The binder, a nanobody, covered a largely hydrophobic surface of the large ribosomal subunit protein eL20 from Nanoarchaeota. This surface joined the target's C-terminal helix and tail to its N-terminus and a neighboring strand. Structures and effects on binding all came from computational prediction, and none was measured.

Target sequence: MEVKIYRVTGRINKVKIVHASKRKEGVITKRKIIYNFSKEVLGLNEKEVKERILSLFGSVYKVKRNNISIQEIKEIKNEDVTDQKLRKFLEMLKNGQL

Starting binder sequence: QVQLVESGGGSVQAGGSLRLSCAASGQTGEVLVNGWFRQAPGKEREGVAALLYRFGATYYADSVKGRFTVSLDNAKNTVYLQMNSLKPEDTALYYCAAKYRDRNSRKRSGSATYWGQGTQVTVSA

Backbone model:
Amino acid sequence: MEVKIYRVTGRINKVKIVHASKRKEGVITKRKIIYNFSKEVLGLNEKEVKERILSLFGSVYKVKRNNISIQEIKEIKNEDVTDQKLRKFLEMLKNGQL
Amino acid sequence: QVQLVESGGGSVQAGGSLRLSCAASGQTGEVLVNGWFRQAPGKEREGVAALLYRFGATYYADSVKGRFTVSLDNAKNTVYLQMNSLKPEDTALYYCAAKYRDRNSRKRSGSATYWGQGTQVTVSA
Repeated sequence: MEVKIYRVTGRINKVKIVHASKRKEGVITKRKIIYNFSKEVLGLNEKEVKERILSLFGSVYKVKRNNISIQEIKEIKNEDVTDQKLRKFLEMLKNGQL
Repeated sequence: QVQLVESGGGSVQAGGSLRLSCAASGQTGEVLVNGWFRQAPGKEREGVAALLYRFGATYYADSVKGRFTVSLDNAKNTVYLQMNSLKPEDTALYYCAAKYRDRNSRKRSGSATYWGQGTQVTVSA
């Protein structure tokens, strides 16, 4: 199957526990912090790409799947990939190095 | 431990097509790169095509763009290189290679690279 490049955008919800006061034992205040993300991913289809993103954020950022909201999955061209380290890595490949 | 086995090489006339396969077996952890390389007699090895999972990008050498395509069969743990419109200049020993995240490395963010033994592609005029 042909491999495609996707840009996945969405939000990650994180919950911080904020204690209101030391004077009130057992009082717990929760705050949601929302982080937007954009990530380029290789995949065969959108279903595979969605699963890869959920697995990546679970393993790297310790975020549970129900705290990840995917907003868009869009196929892009290779020239639209923006990672700054990519150019140097491509030169290594050109010279037969991995 | 990972083993890579190439197949599909052979002889073909110019303008022909071949499909190379690279089957991976063993303890395949998280794949970071799947790559195809080639080395012609008297020349240094060069990258031909690659899937760069870490970057969400692909690579094709300028000399093969539009003629070669990398594809996958995840069920078979196999990477393919479809080679169309072959030219005598494509004659070389073709290697597949893969880089995996190495969870058992003494280094916390280590990786391991594996190479196949190569398959010969010969394109006659």

Residues were numbered sequentially along each chain, not by an antibody scheme. All changes were made in the binder, and each variant was compared with the parent sequence, meaning the best design up to that point.

## Variant 1

A50L, F55G and G56A all fell in CDR2. F55 had rested against target D83, K85, L86 and F89, while A50 grazed target L93 and G56 lay loosely beside the strand around target L42. Predicted binding was much weaker, and no reliable pose emerged. Losing the aromatic ring or crowding the two small positions could have been responsible.

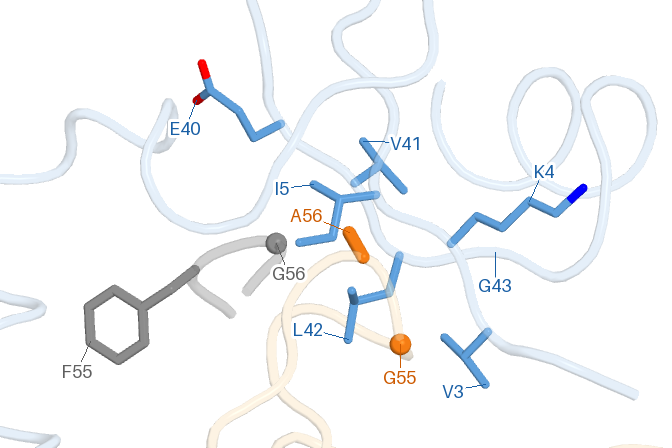
F55G and G56A on the parent pose near target I5, V41 and L42, with old side chains gray, new ones orange and target residues blue. Here and below, any dashes link polar atoms that lie close in one sampled model; the text counts only contacts that most of the models share.

## Variant 2

F55M and G56E altered the same helix-facing ring and strand-facing glycine, and A97I enlarged a CDR3 residue that brushed target L98. The modelled interaction became much weaker. The binder could not be placed with confidence, perhaps because a glutamate at 56 was poorly suited to the vicinity of target E40 and L42.

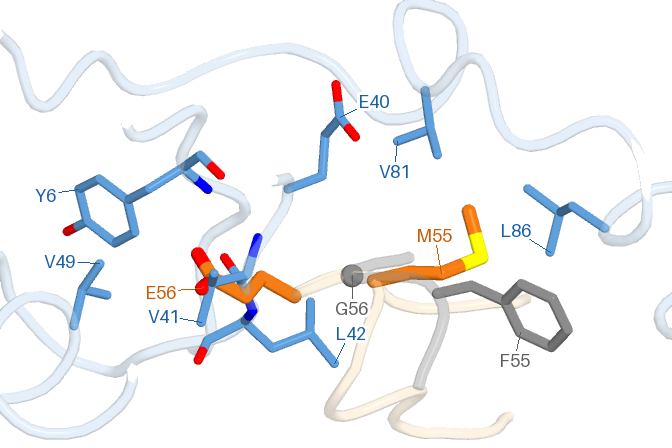
F55M and G56E on the parent pose near target E40, L42 and L86.

## Variant 3

L51Y, F55L and K99G replaced residues that contacted, respectively, target V3 and L42, the target helix, and target L98. This variant was expected to be a weaker binder. Its placement was uncertain, and disturbing several parts of the interface together may have left too little to anchor it.

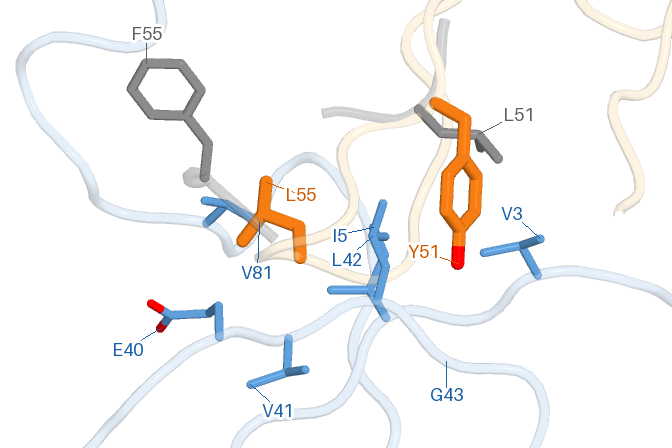
F55L and L51Y on the parent pose near target V3, I5 and L42.

## Variant 4

Y53I, F55R and Y59F changed three CDR2 aromatics. Y53 had lain against target L42, F55 against the helix, and Y59 against target L90 and L93. The predicted effect was negative. In a shifted pose, I53 had no steady contact, R55 only skimmed target L42 and R52, and F59 retained L90 alone. Binder L51 also left target V3 and L42, so reduced hydrophobic burial probably outweighed the contacts gained elsewhere.

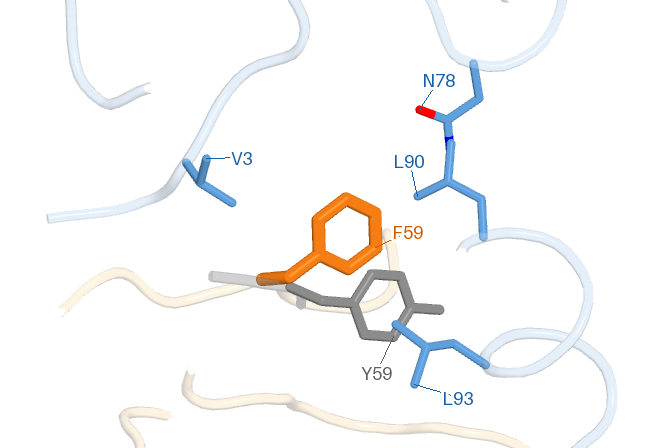
Y59F near target L90 and L93, with the old binder laid onto the new pose.

## Variant 5

V33P, F55Y and A98G were combined. V33, in CDR1, had contacted target F89 and L98, F55 shared F89, and binder A98 lightly touched target L98. Predicted binding fell sharply, leaving no dependable pose. Tyrosine added only a hydroxyl, but proline and glycine may have disturbed the backbone facing the target's tail.

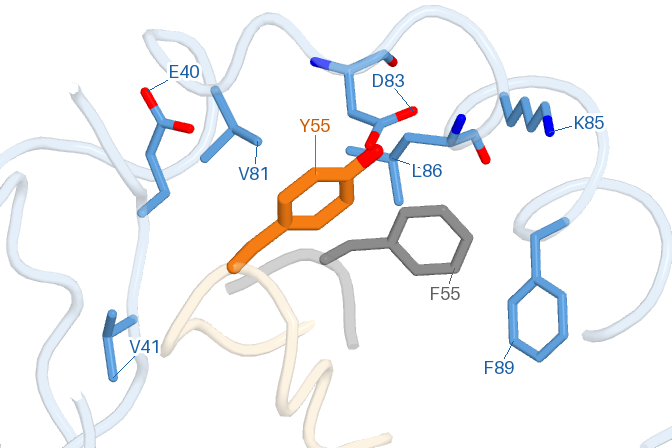
F55Y on the parent pose near target D83, K85, L86 and F89.

## Variant 6

V33I enlarged the residue against target F89 and L98. F55I replaced the ring on the helix, and A57G removed a methyl group that met target V81 and L86. Predicted binding was stronger, and this variant became the parent sequence.

I33 kept both partners, but the pose shifted. I55 now lay against target L42 and L44, and G57 sat lightly beside target M1, V3 and L44. Binder T58 formed backbone hydrogen bonds with target M1 and V3, and binder L52 reached V3 as L51 left it. A branched aliphatic side chain and a glycine plausibly let CDR2 settle along the target's N-terminus, although no change was tested alone.

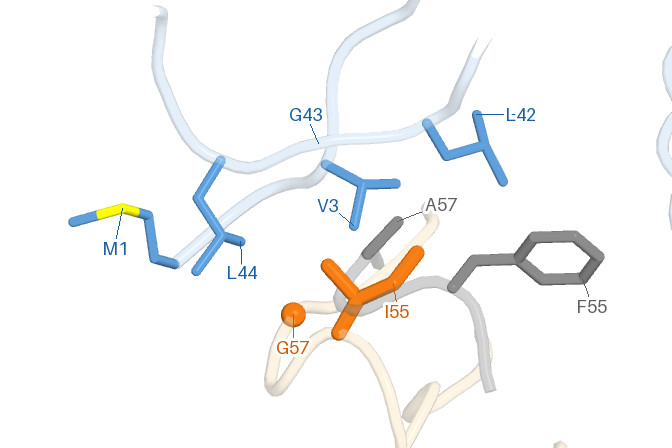
F55I and A57G near target M1, V3, L42 and L44, with the old binder laid onto the new pose.

## Variant 7

I55T, G57K and T58S addressed the rearranged loop, where I55 met target L42 and L44, G57 lay near target V3, and T58 paired with the target's N-terminal backbone. The predicted effect was strongly negative. No convincing pose was found, possibly because polar and charged groups were ill suited to this nonpolar patch.

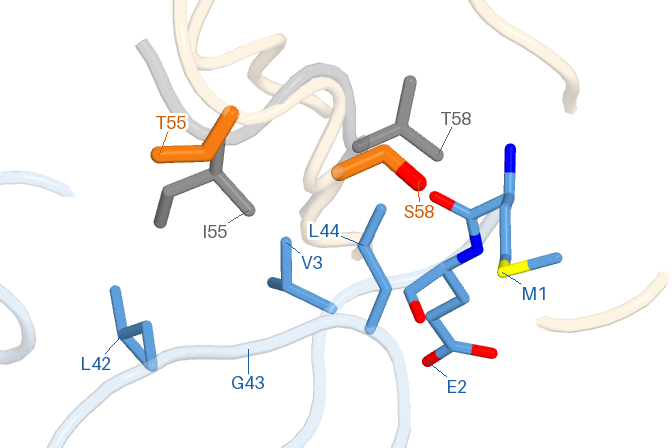
I55T and T58S on the parent pose near target M1, V3 and L42.

## Variant 8

N34W and R54E replaced residues without steady target contacts, and K99R changed one that lay against target L98. The modelled interaction grew stronger, and all three changes were carried into the new parent sequence.

W34 still had no steady partner, R99 stayed on target L98, and E54 came just within reach of target R52. Binder L52 regained target L93 and binder K65 reached target E2, while I55 lost target L44 and F37 lost target Q97. Reversing the charge near R52 may have helped, but the contacts did not single out a cause.

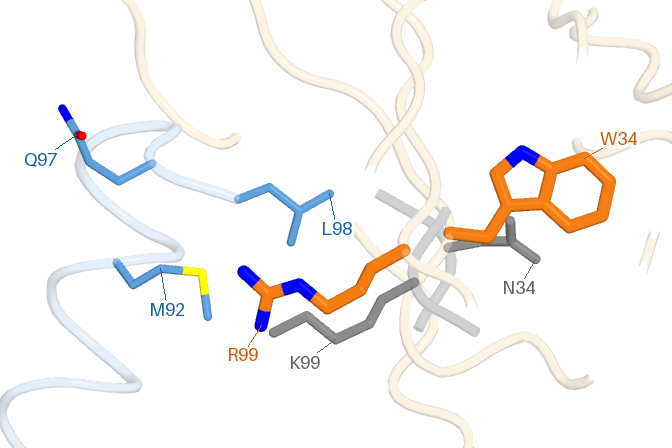
K99R and N34W, shown with target M92, Q97 and L98.

## Variant 9

E54D shortened the acid near target R52, Y59E replaced the ring against target L93, and A98G trimmed a marginal contact with target L98. The variant was expected to be a far weaker binder and had no well-defined pose. Putting a carboxylate where a ring had covered leucine was a plausible cost.

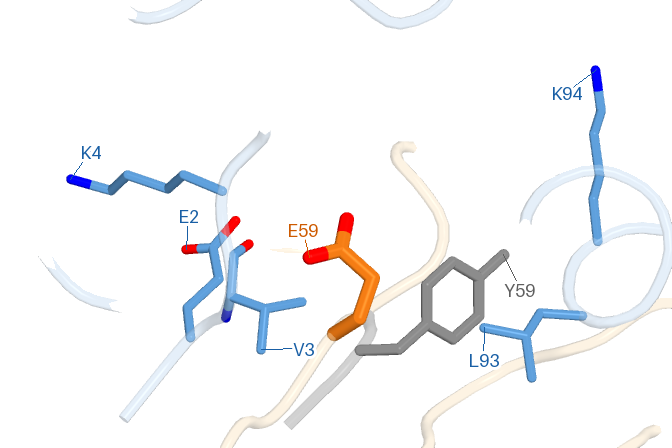
Y59E on the parent pose near target E2, L93 and K94.

## Variant 10

I55L reshaped the side chain now resting on target V3 and L42. G57D and A98D added acids at small positions beside target V3 and L98, respectively. Predicted binding weakened greatly. With no trustworthy pose, the conservative leucine change could not be separated from the likely penalty of charges against nonpolar surfaces.

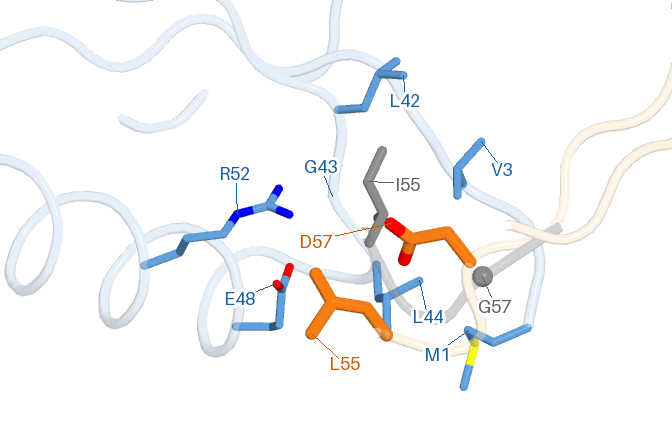
I55L and G57D on the parent pose near target V3, L42 and L44.

## Variant 11

I33M altered the contact with target F89 and L98, while G56A and G57F filled out two glycines close to target L44. The modelled interaction was much weaker, and the binder's position was unresolved. The loop may have needed the close approach or backbone freedom that glycine allows.

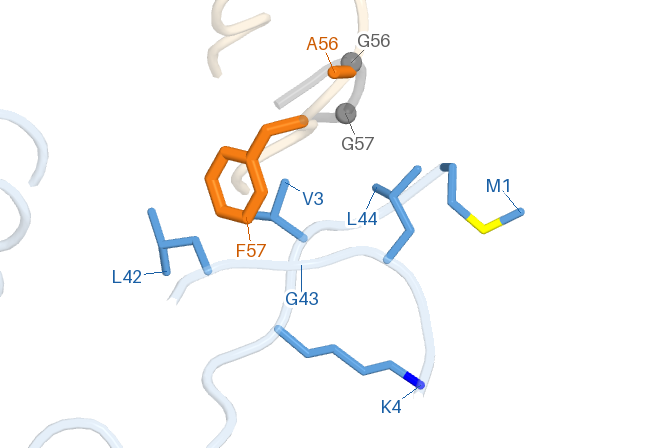
G57F and G56A on the parent pose near target M1, V3 and L44.

## Variant 12

T28G changed a CDR1 residue with no steady contact. I55Y and T58A replaced the residues that met target V3 and L42 and paired with the N-terminal backbone, respectively. The predicted effect was large and negative.

The pose shifted, and Y55 reached target L42, D83, L86 and F89, forming hydrogen bonds as well. However, A58 no longer paired with target M1 and V3, and binder G47 lost its backbone bond to target K94. The tyrosine's many contacts apparently did not compensate.

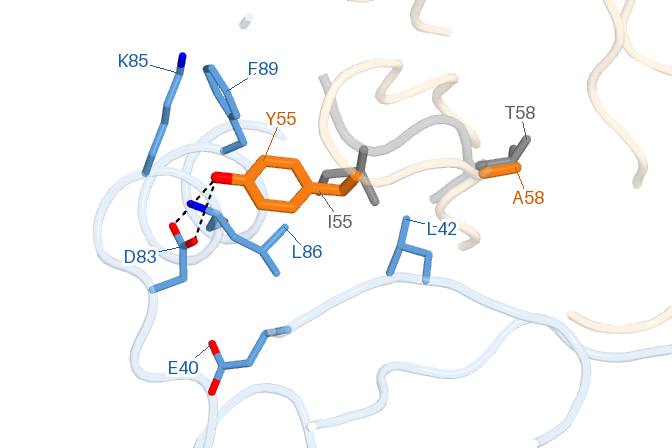
I55Y and T58A near target L42, D83, L86 and F89, with the old binder laid onto the new pose.

## Variant 13

G57L and A98L enlarged residues that grazed the target's N-terminus and L98, respectively. T113V removed a CDR3 hydroxyl from a residue that contacted target L98 and hydrogen-bonded to its backbone. Predicted binding was far weaker.

V113 kept only the nonpolar contact. In a shifted pose, L57 met target N78, V81 and L86, while I55 left target L42. Bulk at 57 may have displaced the loop.

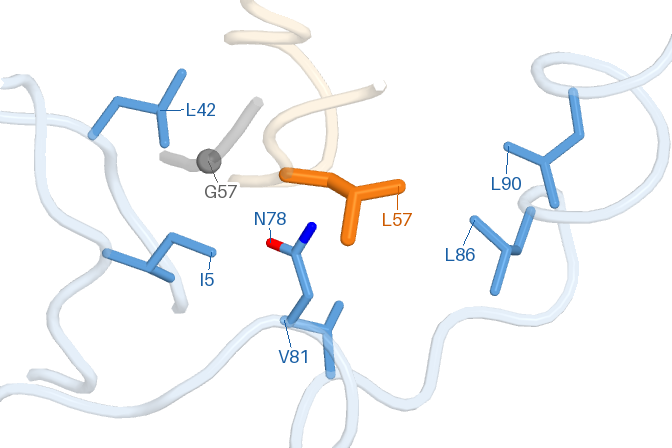
G57L near target N78, V81 and L86, with the old binder laid onto the new pose.

## Variant 14

I33A, A97E and R99G all changed residues bordering target L98, with I33 also touching target F89. This combination was expected to be a much weaker binder. It yielded no reliable pose, probably because side chains around the terminal leucine were stripped away while a charge was introduced.

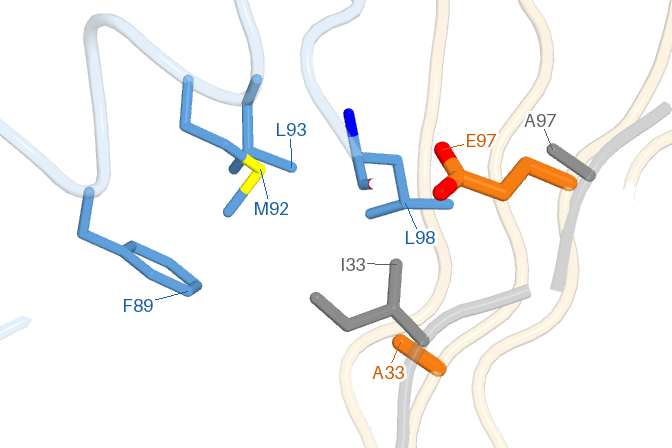
I33A and A97E on the parent pose near target F89 and L98.

## Variant 15

I55M and T58H replaced the residue against target V3 and L42 and the one paired with the N-terminal backbone. A98V enlarged the alanine near target L98. The modelled interaction weakened substantially. All three positions nevertheless kept their partners, including the backbone hydrogen bonds at 58, so the contacts did not explain the loss.

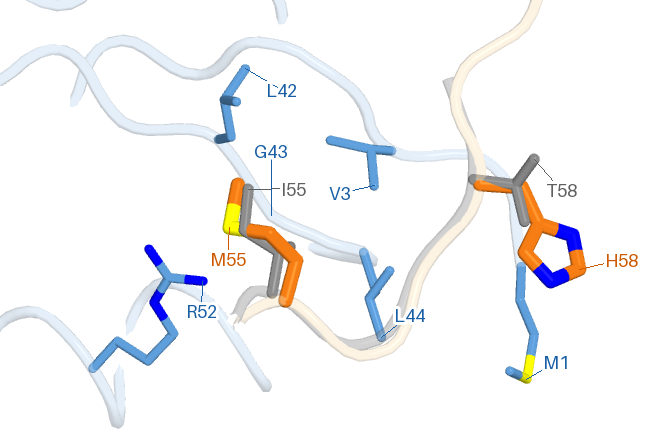
I55M and T58H near target M1, V3 and L42.

## Variant 16

I33V restored the starting residue against target F89 and L98, I55Y replaced the contact with target V3 and L42, and T113S shortened the residue bonded to target L98. The predicted effect was strongly negative.

V33 kept its partners, but S113 lost the hydrogen bond and scarcely reached target L98. The pose shifted, with Y55 on target D83, K85, L86 and F89, as F55 had been. As in variant 12, an aromatic ring may have drawn the loop back toward the helix.

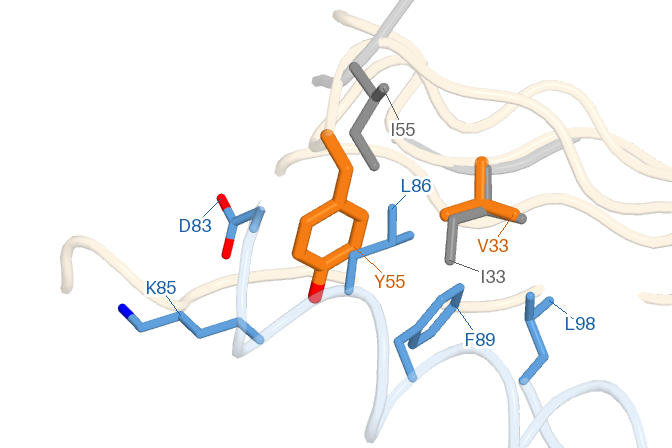
I55Y and I33V near target K85, L86, F89 and L98, with the old binder laid onto the new pose.

## Final design and target preferences

Variant 8 was the best design overall, carrying V33I, N34W, R54E, F55I, A57G and K99R. Its modelled interface was confident, and its predicted binding was much stronger than that of the starting binder.

Final binder sequence: QVQLVESGGGSVQAGGSLRLSCAASGQTGEVLIWGWFRQAPGKEREGVAALLYEIGGTYYADSVKGRFTVSLDNAKNTVYLQMNSLKPEDTALYYCAARYRDRNSRKRSGSATYWGQGTQVTVSA

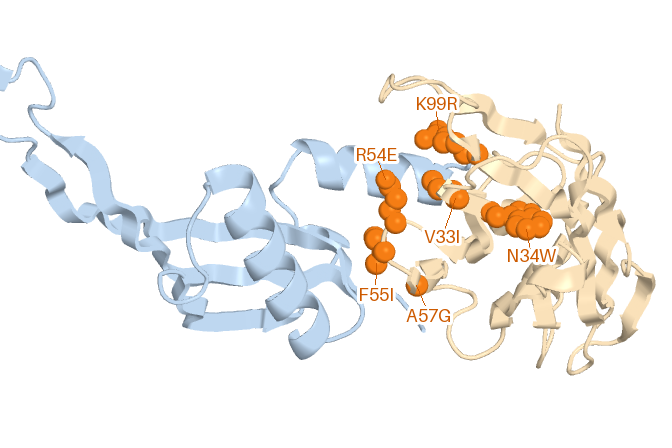
The final complex, with the target pale blue, the binder pale orange and side chains differing from the start as orange spheres.

The predictions favored hydrophobic cover across the site, secured by backbone hydrogen bonds. Target F89 and L93 were covered by the aliphatic I33 and L52 and the aromatic Y59. Target L98 was surrounded by binder I33, F37, R99, T113 and W115, with T113 also bonding to its backbone. Target V3 and L42 were best served by isoleucine at 55, followed by glycines at 56 and 57 and by T58 pairing with target M1 and V3. The framework added bonds from G47 to target L93 and K94, and from R45 to target G96. At the edge, binder K65 formed a salt bridge with target E2, and E54 lay near target R52.

The predictions disfavored variants with bulk or charge at binder 56 and 57, an aromatic ring at 55 in the shifted pose, acids beside the target's leucines, or replacements for A97 and A98. Because changes always came in groups, these preferences were inferences from combinations.